The target is a phosphohistidine phosphatase from Chloroflexota: MKTLLLMRHAKSSWKDDKLSDLERPLKKRGKKDTKRIAKVIKENNLVPDVIISSPAVRTLETVKILKKDLEFDGKEIVADNLYMGEPQAFIDTLKGVNNKHNTVLVVAHNPGLEAYLQMIGGEIEAVPTAGLGYLVLVLEDWKDISLETMGELVGFWKPKDLREEKE

The starting binder is a nanobody (VHH) of 115 residues: EVQLVESGGGLVQAGESLRLSCAASGSISSFSYIGWYRQPPGKQREGVAAITRGGILAYAESVKGRFAISKANAKNTVYLQMNSLRPEDTAVYYCKVARNYKLYWGQGTQVTVSS

Structure prediction before any mutation:
């Protein structure tokens, strides 16, 4: 069995209109929300073996905070095809993960991330910024992953709910 | 809110069997995921066996053919049958369930397998 964590990048800023979309940085709220999600990962024994992100500044900044708070010393991969990638881009990226790794975190973008999560987890609410889905996949080797790979969405966390719990 | 209580752990000799139980305070038919995990001495917690709402079973490679997960809905209880136990199976064993996308863990039960 394999564990896949899907996270939408945290809240980013539109304040500097001279920046391209790829260059937009995180807002202060987005940084705080990322720390809340890192706590969820740690408390639930979900610290990943591999973190994969798109090359966008907002995903890289999200990962930087996660790495610090999780004391992550594992493998980090930046996958260009995840920038505005469709569900197949997630599959192509995950096929390359060494099979010794059982828990993978992917930090990416809607609508592709939401679409992929819904394909496995069924009808759920939209995935907000810094939203985290926890999937368990019926998979023996990452190289065999496909869009037909079955799984279960076993956890789903939204920053708004975590702020209200005052953690 | 779901409360879970594991039982059935103990000290056994290599090659013997144990059956772990996880009693739930709510209906287990409502759980989208039920899993057994273990934490060996000085190591991180690792997955052992799982069953999804759709009836999909998964096992860690090290326990395939020796361990079996099952459930009794009428008793609100999940089981882990552990056969042909080895010293490497020594750990605290935990059950975990998911309901409405929230995770719940039990307190753990100690299993010790002597050579």
């Amino acid at each position: 069995m394999k564990t896949l964590l899907l996270m939408r990048h945290a809240k980013s800023s539109w304040k500097d209109d001279k920046l391209s979309d790829l260059e937009r940085p995180l807002k202060k709220r987005g940084k705080k929300d990322t720390k809340r999600i890192a706590k969820v990962i740690k408390e639930n024994n979900l610290v990943p073996d591999v973190i994969i992100s798109s090359p966008a500044v907002r995903t890289l900044e999200t990962v930087k905070i996660l790495k610090k708070d999780l004391e992550f010393d594992g493998k980090e991969i930046v996958a260009d095809n995840l920038y505005m990638g469709e569900p197949q881009a997630f599959i192509d990226t995950l096929k390359g993960v060494n099979n010794k790794h059982n828990t993978v975190l992917v930090v990416a973008h809607n609508p592709g991330l939401e679409a992929y999560l819904q394909m496995i987890g069924g009808e759920i609410e939209a995935v907000p910024t810094a939203g985290l889905g926890y999937l368990v996949l019926v998979l023996e080797d990452w190289k065999d992953i496909s869009l037909e790979t079955m799984g279960e969405l076993v956890g789903f966390w939204k920053p708004k709910d975590l702020r209200e719990e005052k953690e | 809110e779901v409360q879970l209580v594991e039982s059935g752990g103990g000290l056994v000799q290599a090659g013997e069997s144990l059956r772990l139980s996880c009693a739930a305070s709510g209906s287990i038919s409502s759980f989208s995921y039920i899993g057994w995990y273990r934490q060996p001495p000085g190591k991180q917690r690792e997955g052992v066996a799982a069953i999804t709402r759709g009836g999909i079973l998964a096992y860690a490679e090290s326990v395939k053919g020796r361990f079996a997960i099952s459930k009794a809905n009428a008793k609100n209880t999940v089981y882990l049958q552990m056969n042909s136990l080895r010293p490497e199976d020594t750990a605290v064993y935990y059950c975990k369930v998911a309901r409405n996308y929230k995770l719940y863990w039990g307190q753990g039960t100690q299993v010790t397998v002597s050579s």

The site centres on the target's strands, which include the hydrophobic V136, L153, V154 and F156, the aromatic Y134 and W157, and the acidic E152. Target loops add M1, V138, E140 and M150, among others, and a helix contributes N44. Numbering runs sequentially along each chain and follows no antibody scheme.

All structures and binding effects described here are computed predictions, not experimental findings. Each design makes one swap in the parent, meaning the best binder so far. The first parent is the starting nanobody, which has no reliable placement on the target.

What happens with R53K, which trades one positive side chain for another in the binder's CDR2?

Prediction: The swap is expected to hurt. Lysine keeps the charge but lacks arginine's flat group of hydrogen bond donors. Neither version is placed with confidence, so no particular contact explains the loss, and R53 stays.

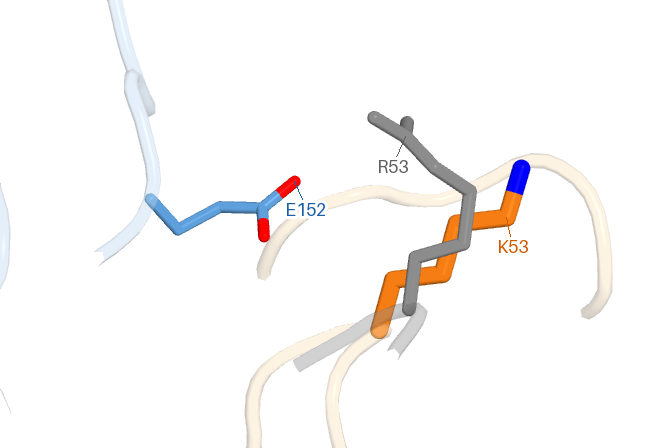
R53K beside target E152, with the old side chain in gray, the new one in orange and the target in blue. The close-ups each come from a single predicted structure, whose polar contacts are dashed; the text counts only contacts that most of the models share.

Does it matter if K102Q removes a positive charge from the binder's CDR3?

Prediction: The change is predicted to be neutral. Glutamine is uncharged but still long and polar. The pose is uncertain before and after, leaving no contacts to compare, and the parent is kept.

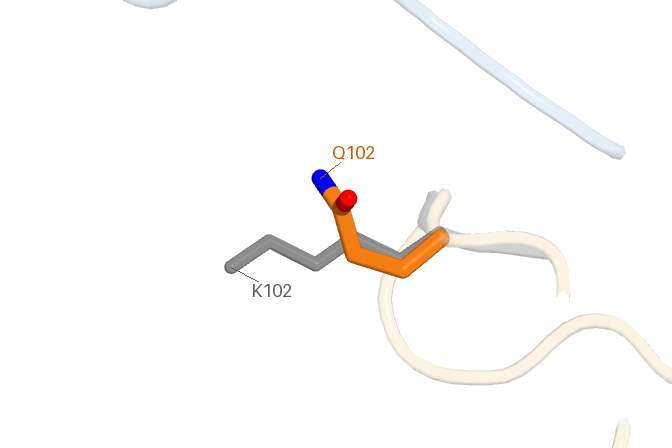
K102Q, with no target residue near enough to be drawn.

How does the binder fare with R53V, a short hydrophobic side chain in place of the CDR2 arginine?

Prediction: The predicted effect is negative. Valine gives up both reach and charge, though without a dependable pose for either design we cannot say which matters. The swap is dropped.

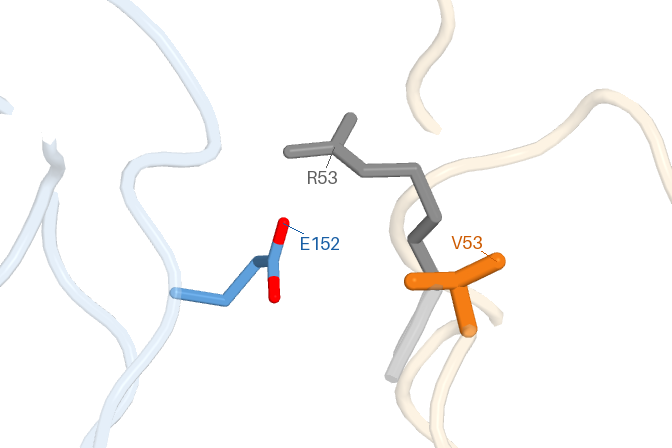
R53V, shown with target E152.

What follows from L103D, which puts an acid in the binder's CDR3?

Prediction: This design is expected to be worse off than its parent. Aspartate is much costlier to bury than leucine, so a useful hydrophobic surface may have gone. That is only an inference, since both poses are unresolved. L103 remains.

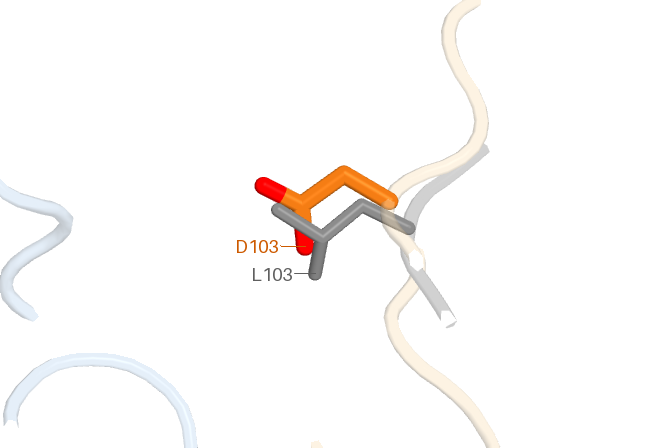
L103D, with the old binder laid onto the new pose and no target residue close enough to draw.

And if R53Y brings an aromatic ring to CDR2?

Prediction: The swap is predicted to be deleterious. Again there are no trustworthy contacts to read. Lysine, valine and tyrosine all fall short of arginine, which suggests that neither positive charge nor bulk alone replaces it. The parent keeps R53.

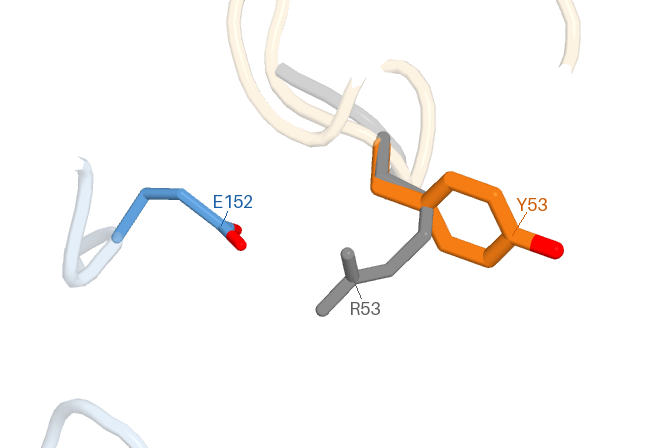
R53Y, shown with target E152.

What does A98R do, exchanging a small CDR3 side chain for a long, charged one?

Prediction: It is expected to hurt. Arginine needs room and either water or a polar partner, and this position may not supply them. Neither binder settles convincingly on the target, so the cause stays open, and alanine is retained.

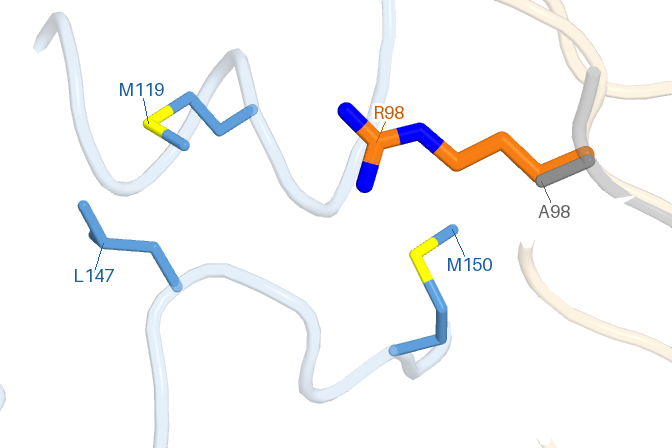
A98R with target M119, L147 and M150, the old binder laid onto the new pose.

How much difference does one methyl group make, when T52S removes it from CDR2?

Prediction: The predicted effect is negative. Serine preserves threonine's hydroxyl, so the methyl group or the branched shape may be useful here. With both placements in doubt, contacts cannot confirm this, and the parent stands.

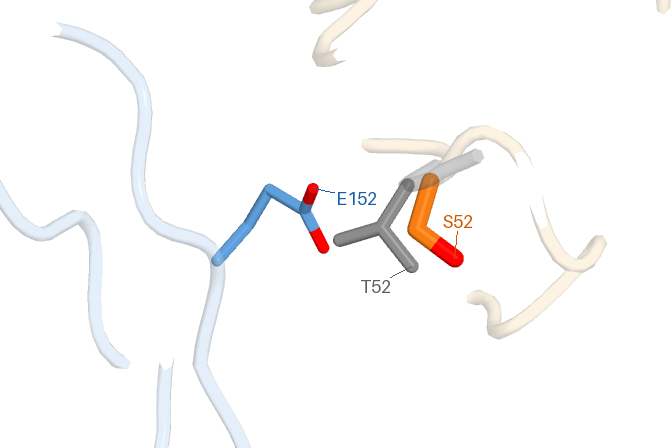
T52S near target E152, the old binder laid onto the new pose.

What about I56T, which makes a branched CDR2 side chain smaller and more polar?

Prediction: The swap is predicted to be strongly beneficial. The isoleucine version has no reliable pose, whereas this design has one, with binder T56 resting against target V138. Threonine may suit a partly exposed spot, offering a methyl group to the valine and a hydroxyl to water, although one contact hardly explains so large a gain. This design becomes the parent.

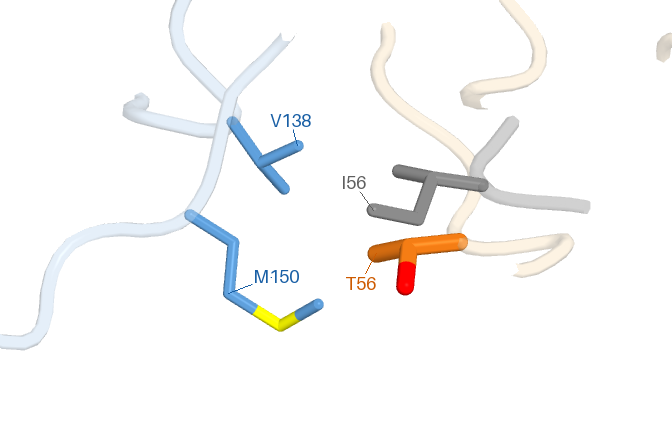
I56T with target V138 and M150.

What comes of Y101F, which takes the hydroxyl off a CDR3 ring?

Prediction: This is expected to help. Binder Y101 lies against target I124, L153, G155 and F156, and F101 keeps all of these except I124. The patch is largely nonpolar, so a plausible reason is that the ring can sit there without stripping water from a hydroxyl. F101 is carried forward.

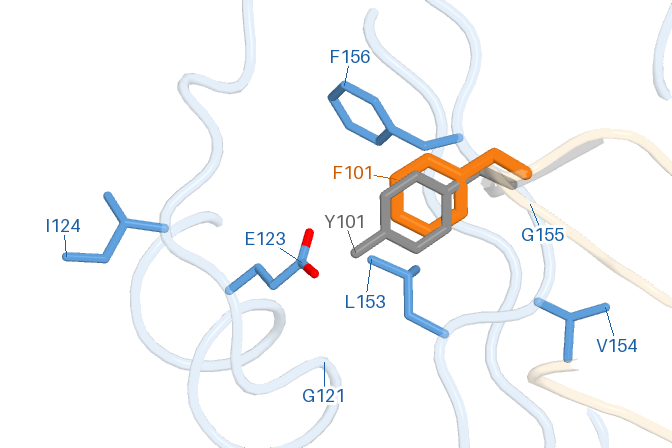
Y101F among target residues including I124, L153, G155 and F156.

How does the parent respond when T52D places a negative charge in CDR2?

Prediction: The predicted effect is strongly negative. Binder T52 touches target E152, and with aspartate the complex can no longer be placed reliably. Repulsion between neighbouring acids is a likely cause. The parent keeps threonine.

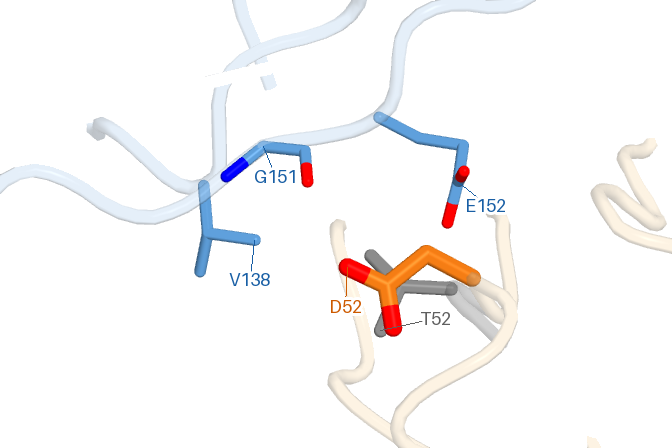
T52D with target V138, G151 and E152, the variant laid onto the parent's pose.

What if A58Y sets a large ring where CDR2 has a methyl group?

Prediction: The swap is expected to hurt badly. Binder A58 contacts target M1 and V138, while the tyrosine design has no dependable pose. The ring is probably too large for the space beside those two residues, and the swap is discarded.

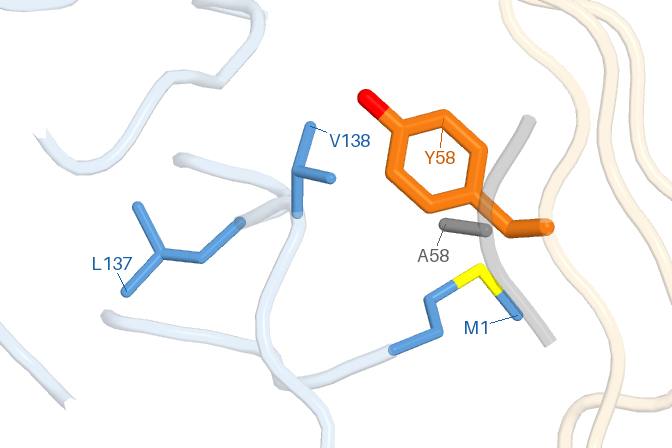
A58Y with target M1, L137 and V138.

What is the effect of A50V, which adds two methyl groups at the start of CDR2?

Prediction: It is predicted to be highly deleterious. In the parent, binder A50 sits against target M1; with valine, the placement becomes uncertain. Both side chains are nonpolar, which points to crowding as the likely trouble. A50 stays.

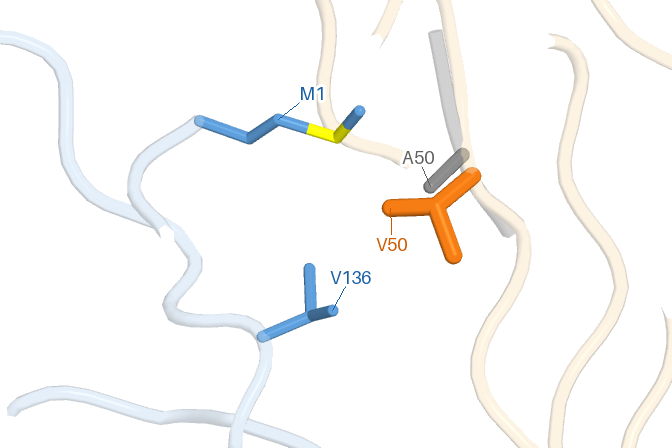
A50V with target M1 and V136.

Turning to CDR1, how does Y33F fare?

Prediction: The predicted effect is positive. Binder residue 33 meets target V136, E152 and V154 both before and after, so the partners alone do not explain the gain. A ring without a hydroxyl may simply be a better neighbour for two valines. The parent now carries F33 along with T56 and F101.

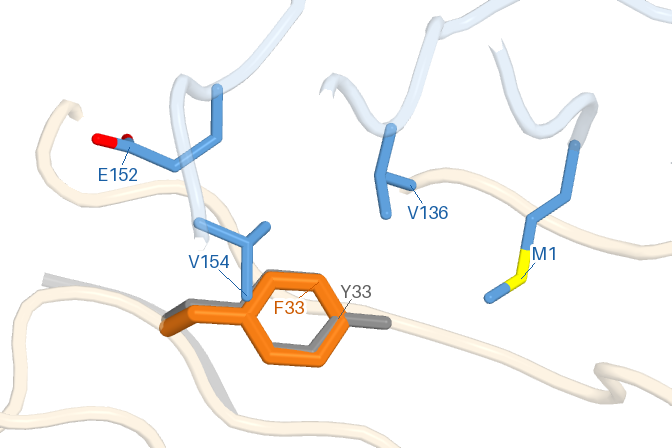
Y33F with target M1, V136, E152 and V154.

What does A58L do, with a larger aliphatic side chain in CDR2?

Prediction: Leucine is expected to hurt. It keeps alanine's contact with target V138 but loses target M1. Elsewhere, binder F33 parts from target E152, binder K64 no longer rests on target E140, and binder E61 comes close to the like charge of that same E140. The extra bulk seems to shift the wider interface, and the parent is unchanged.

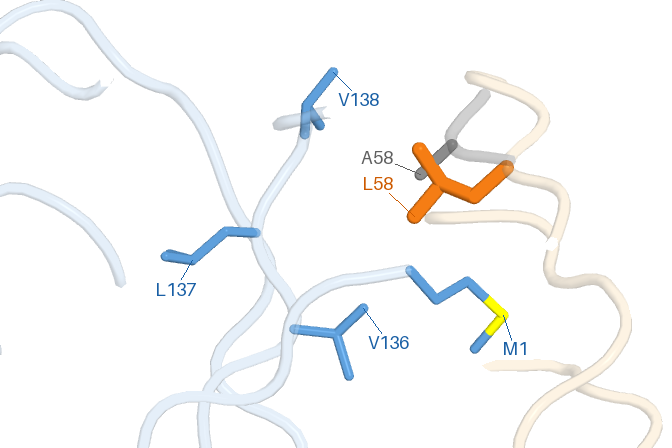
A58L with target M1, V136, L137 and V138.

And A58I, with the same atoms as leucine branched differently?

Prediction: The swap is predicted to be roughly neutral. Like alanine, binder I58 touches both target M1 and V138. However, the backbone hydrogen bond from binder Y59 to target M1 disappears, and target E140 again loses its packing with binder K64 and comes near binder E61. Since leucine and isoleucine share those changes at E140, keeping the side chain contact with M1 may be part of what separates them. With no clear gain, A58 remains.

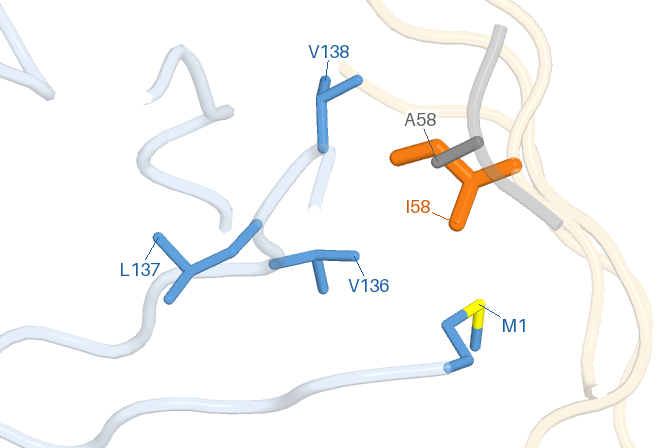
A58I with target M1, V136, L137 and V138.

What happens when F33S replaces the CDR1 ring with a small polar group?

Prediction: A large negative effect is predicted. Binder F33 spans target V136, E152 and V154, and the serine design loses its reliable placement. Serine presumably cannot cover the surface that both phenylalanine and tyrosine reach. F33 is kept.

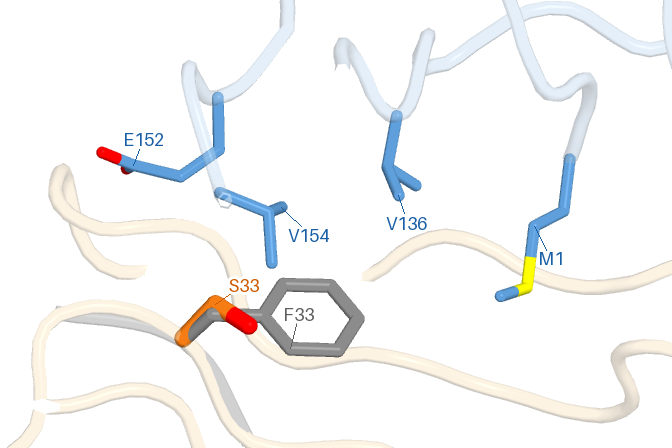
F33S with target M1, V136, E152 and V154, the variant laid onto the parent's pose.

How about T52I, which keeps the branch in this CDR2 side chain and trades its hydroxyl for an ethyl group?

Prediction: The change is predicted to be beneficial. Where binder T52 touches only target E152, I52 also reaches target V138, M150 and G151. A preference for nonpolar bulk would account for this result and for the earlier losses with serine and aspartate. I52 joins the parent.

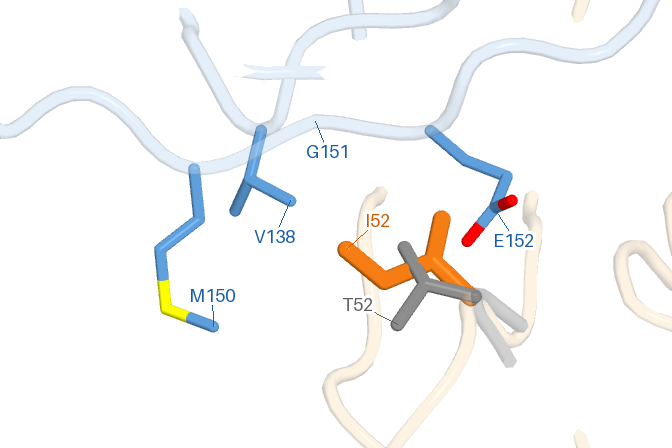
T52I with target V138, M150, G151 and E152.

What does F101H change, with a smaller and more polar ring in CDR3?

Prediction: It is expected to make little difference. Binder H101 lies against target L153, G155 and F156, just as F101 does. A flat ring of suitable size may therefore matter more than strict hydrophobicity, and tyrosine's drawback could be the length or position of its hydroxyl. The parent keeps F101.

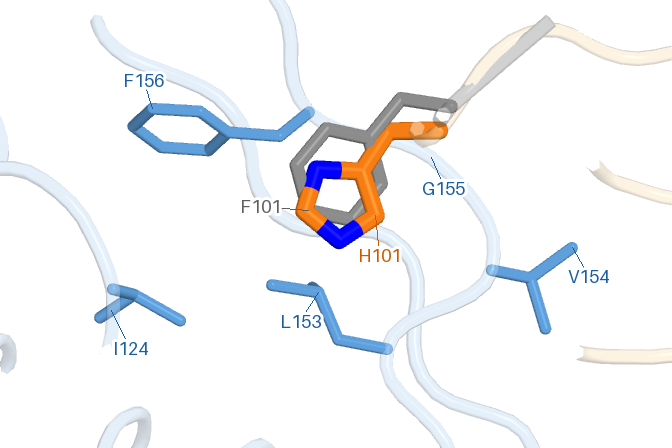
F101H with target I124, L153, V154, G155 and F156.

The best design overall carries Y33F, T52I, I56T and Y101F. It has a confidently modelled interface and is predicted to be far better than the start: EVQLVESGGGLVQAGESLRLSCAASGSISSFSFIGWYRQPPGKQREGVAAIIRGGTLAYAESVKGRFAISKANAKNTVYLQMNSLRPEDTAVYYCKVARNFKLYWGQGTQVTVSS

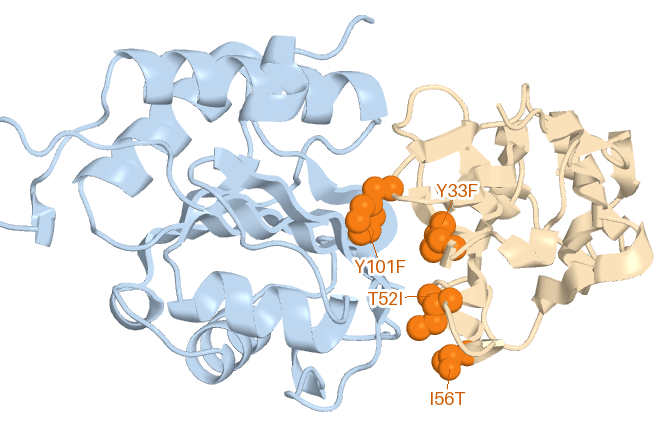
The whole final complex, with the target in pale blue, the binder in pale orange and the side chains that differ from the start as orange spheres.

So what does this target want from a binder? The predictions favor nonpolar cover over its strands and adjoining loops. Phenylalanine at binder position 33 lies over target V136 and V154, and isoleucine at 52 reaches target V138 and M150. Threonine at binder position 56, the source of the one large predicted gain, meets that same pair of loop residues in the final complex. At binder position 101, either phenylalanine or histidine suits the patch formed by target L153, G155 and F156. Binder L103 extends the cover to target N44, Y134, V154 and W157.

Polar contacts complete the modelled interface. Binder R53 forms a salt bridge and a backbone hydrogen bond with target E152, and arginine is favored over every replacement tried, although those comparisons come from the starting binder. Binder K64 pairs with target E140, binder Y37 and K96 hydrogen bond to target Y134, binder E61 to target N99, and the backbone of binder Y59 to that of target M1. No swap tests these five binder residues directly.

The predictions also favor keeping alanine at binder positions 50 and 58, against target M1, and at 98, against target V154. Isoleucine is tolerated at 58 but offers no clear advantage. The choices predicted to weaken the binder are valine at 50, leucine or tyrosine at 58, arginine at 98, aspartate at 52 or 103, and serine at 33 or 52.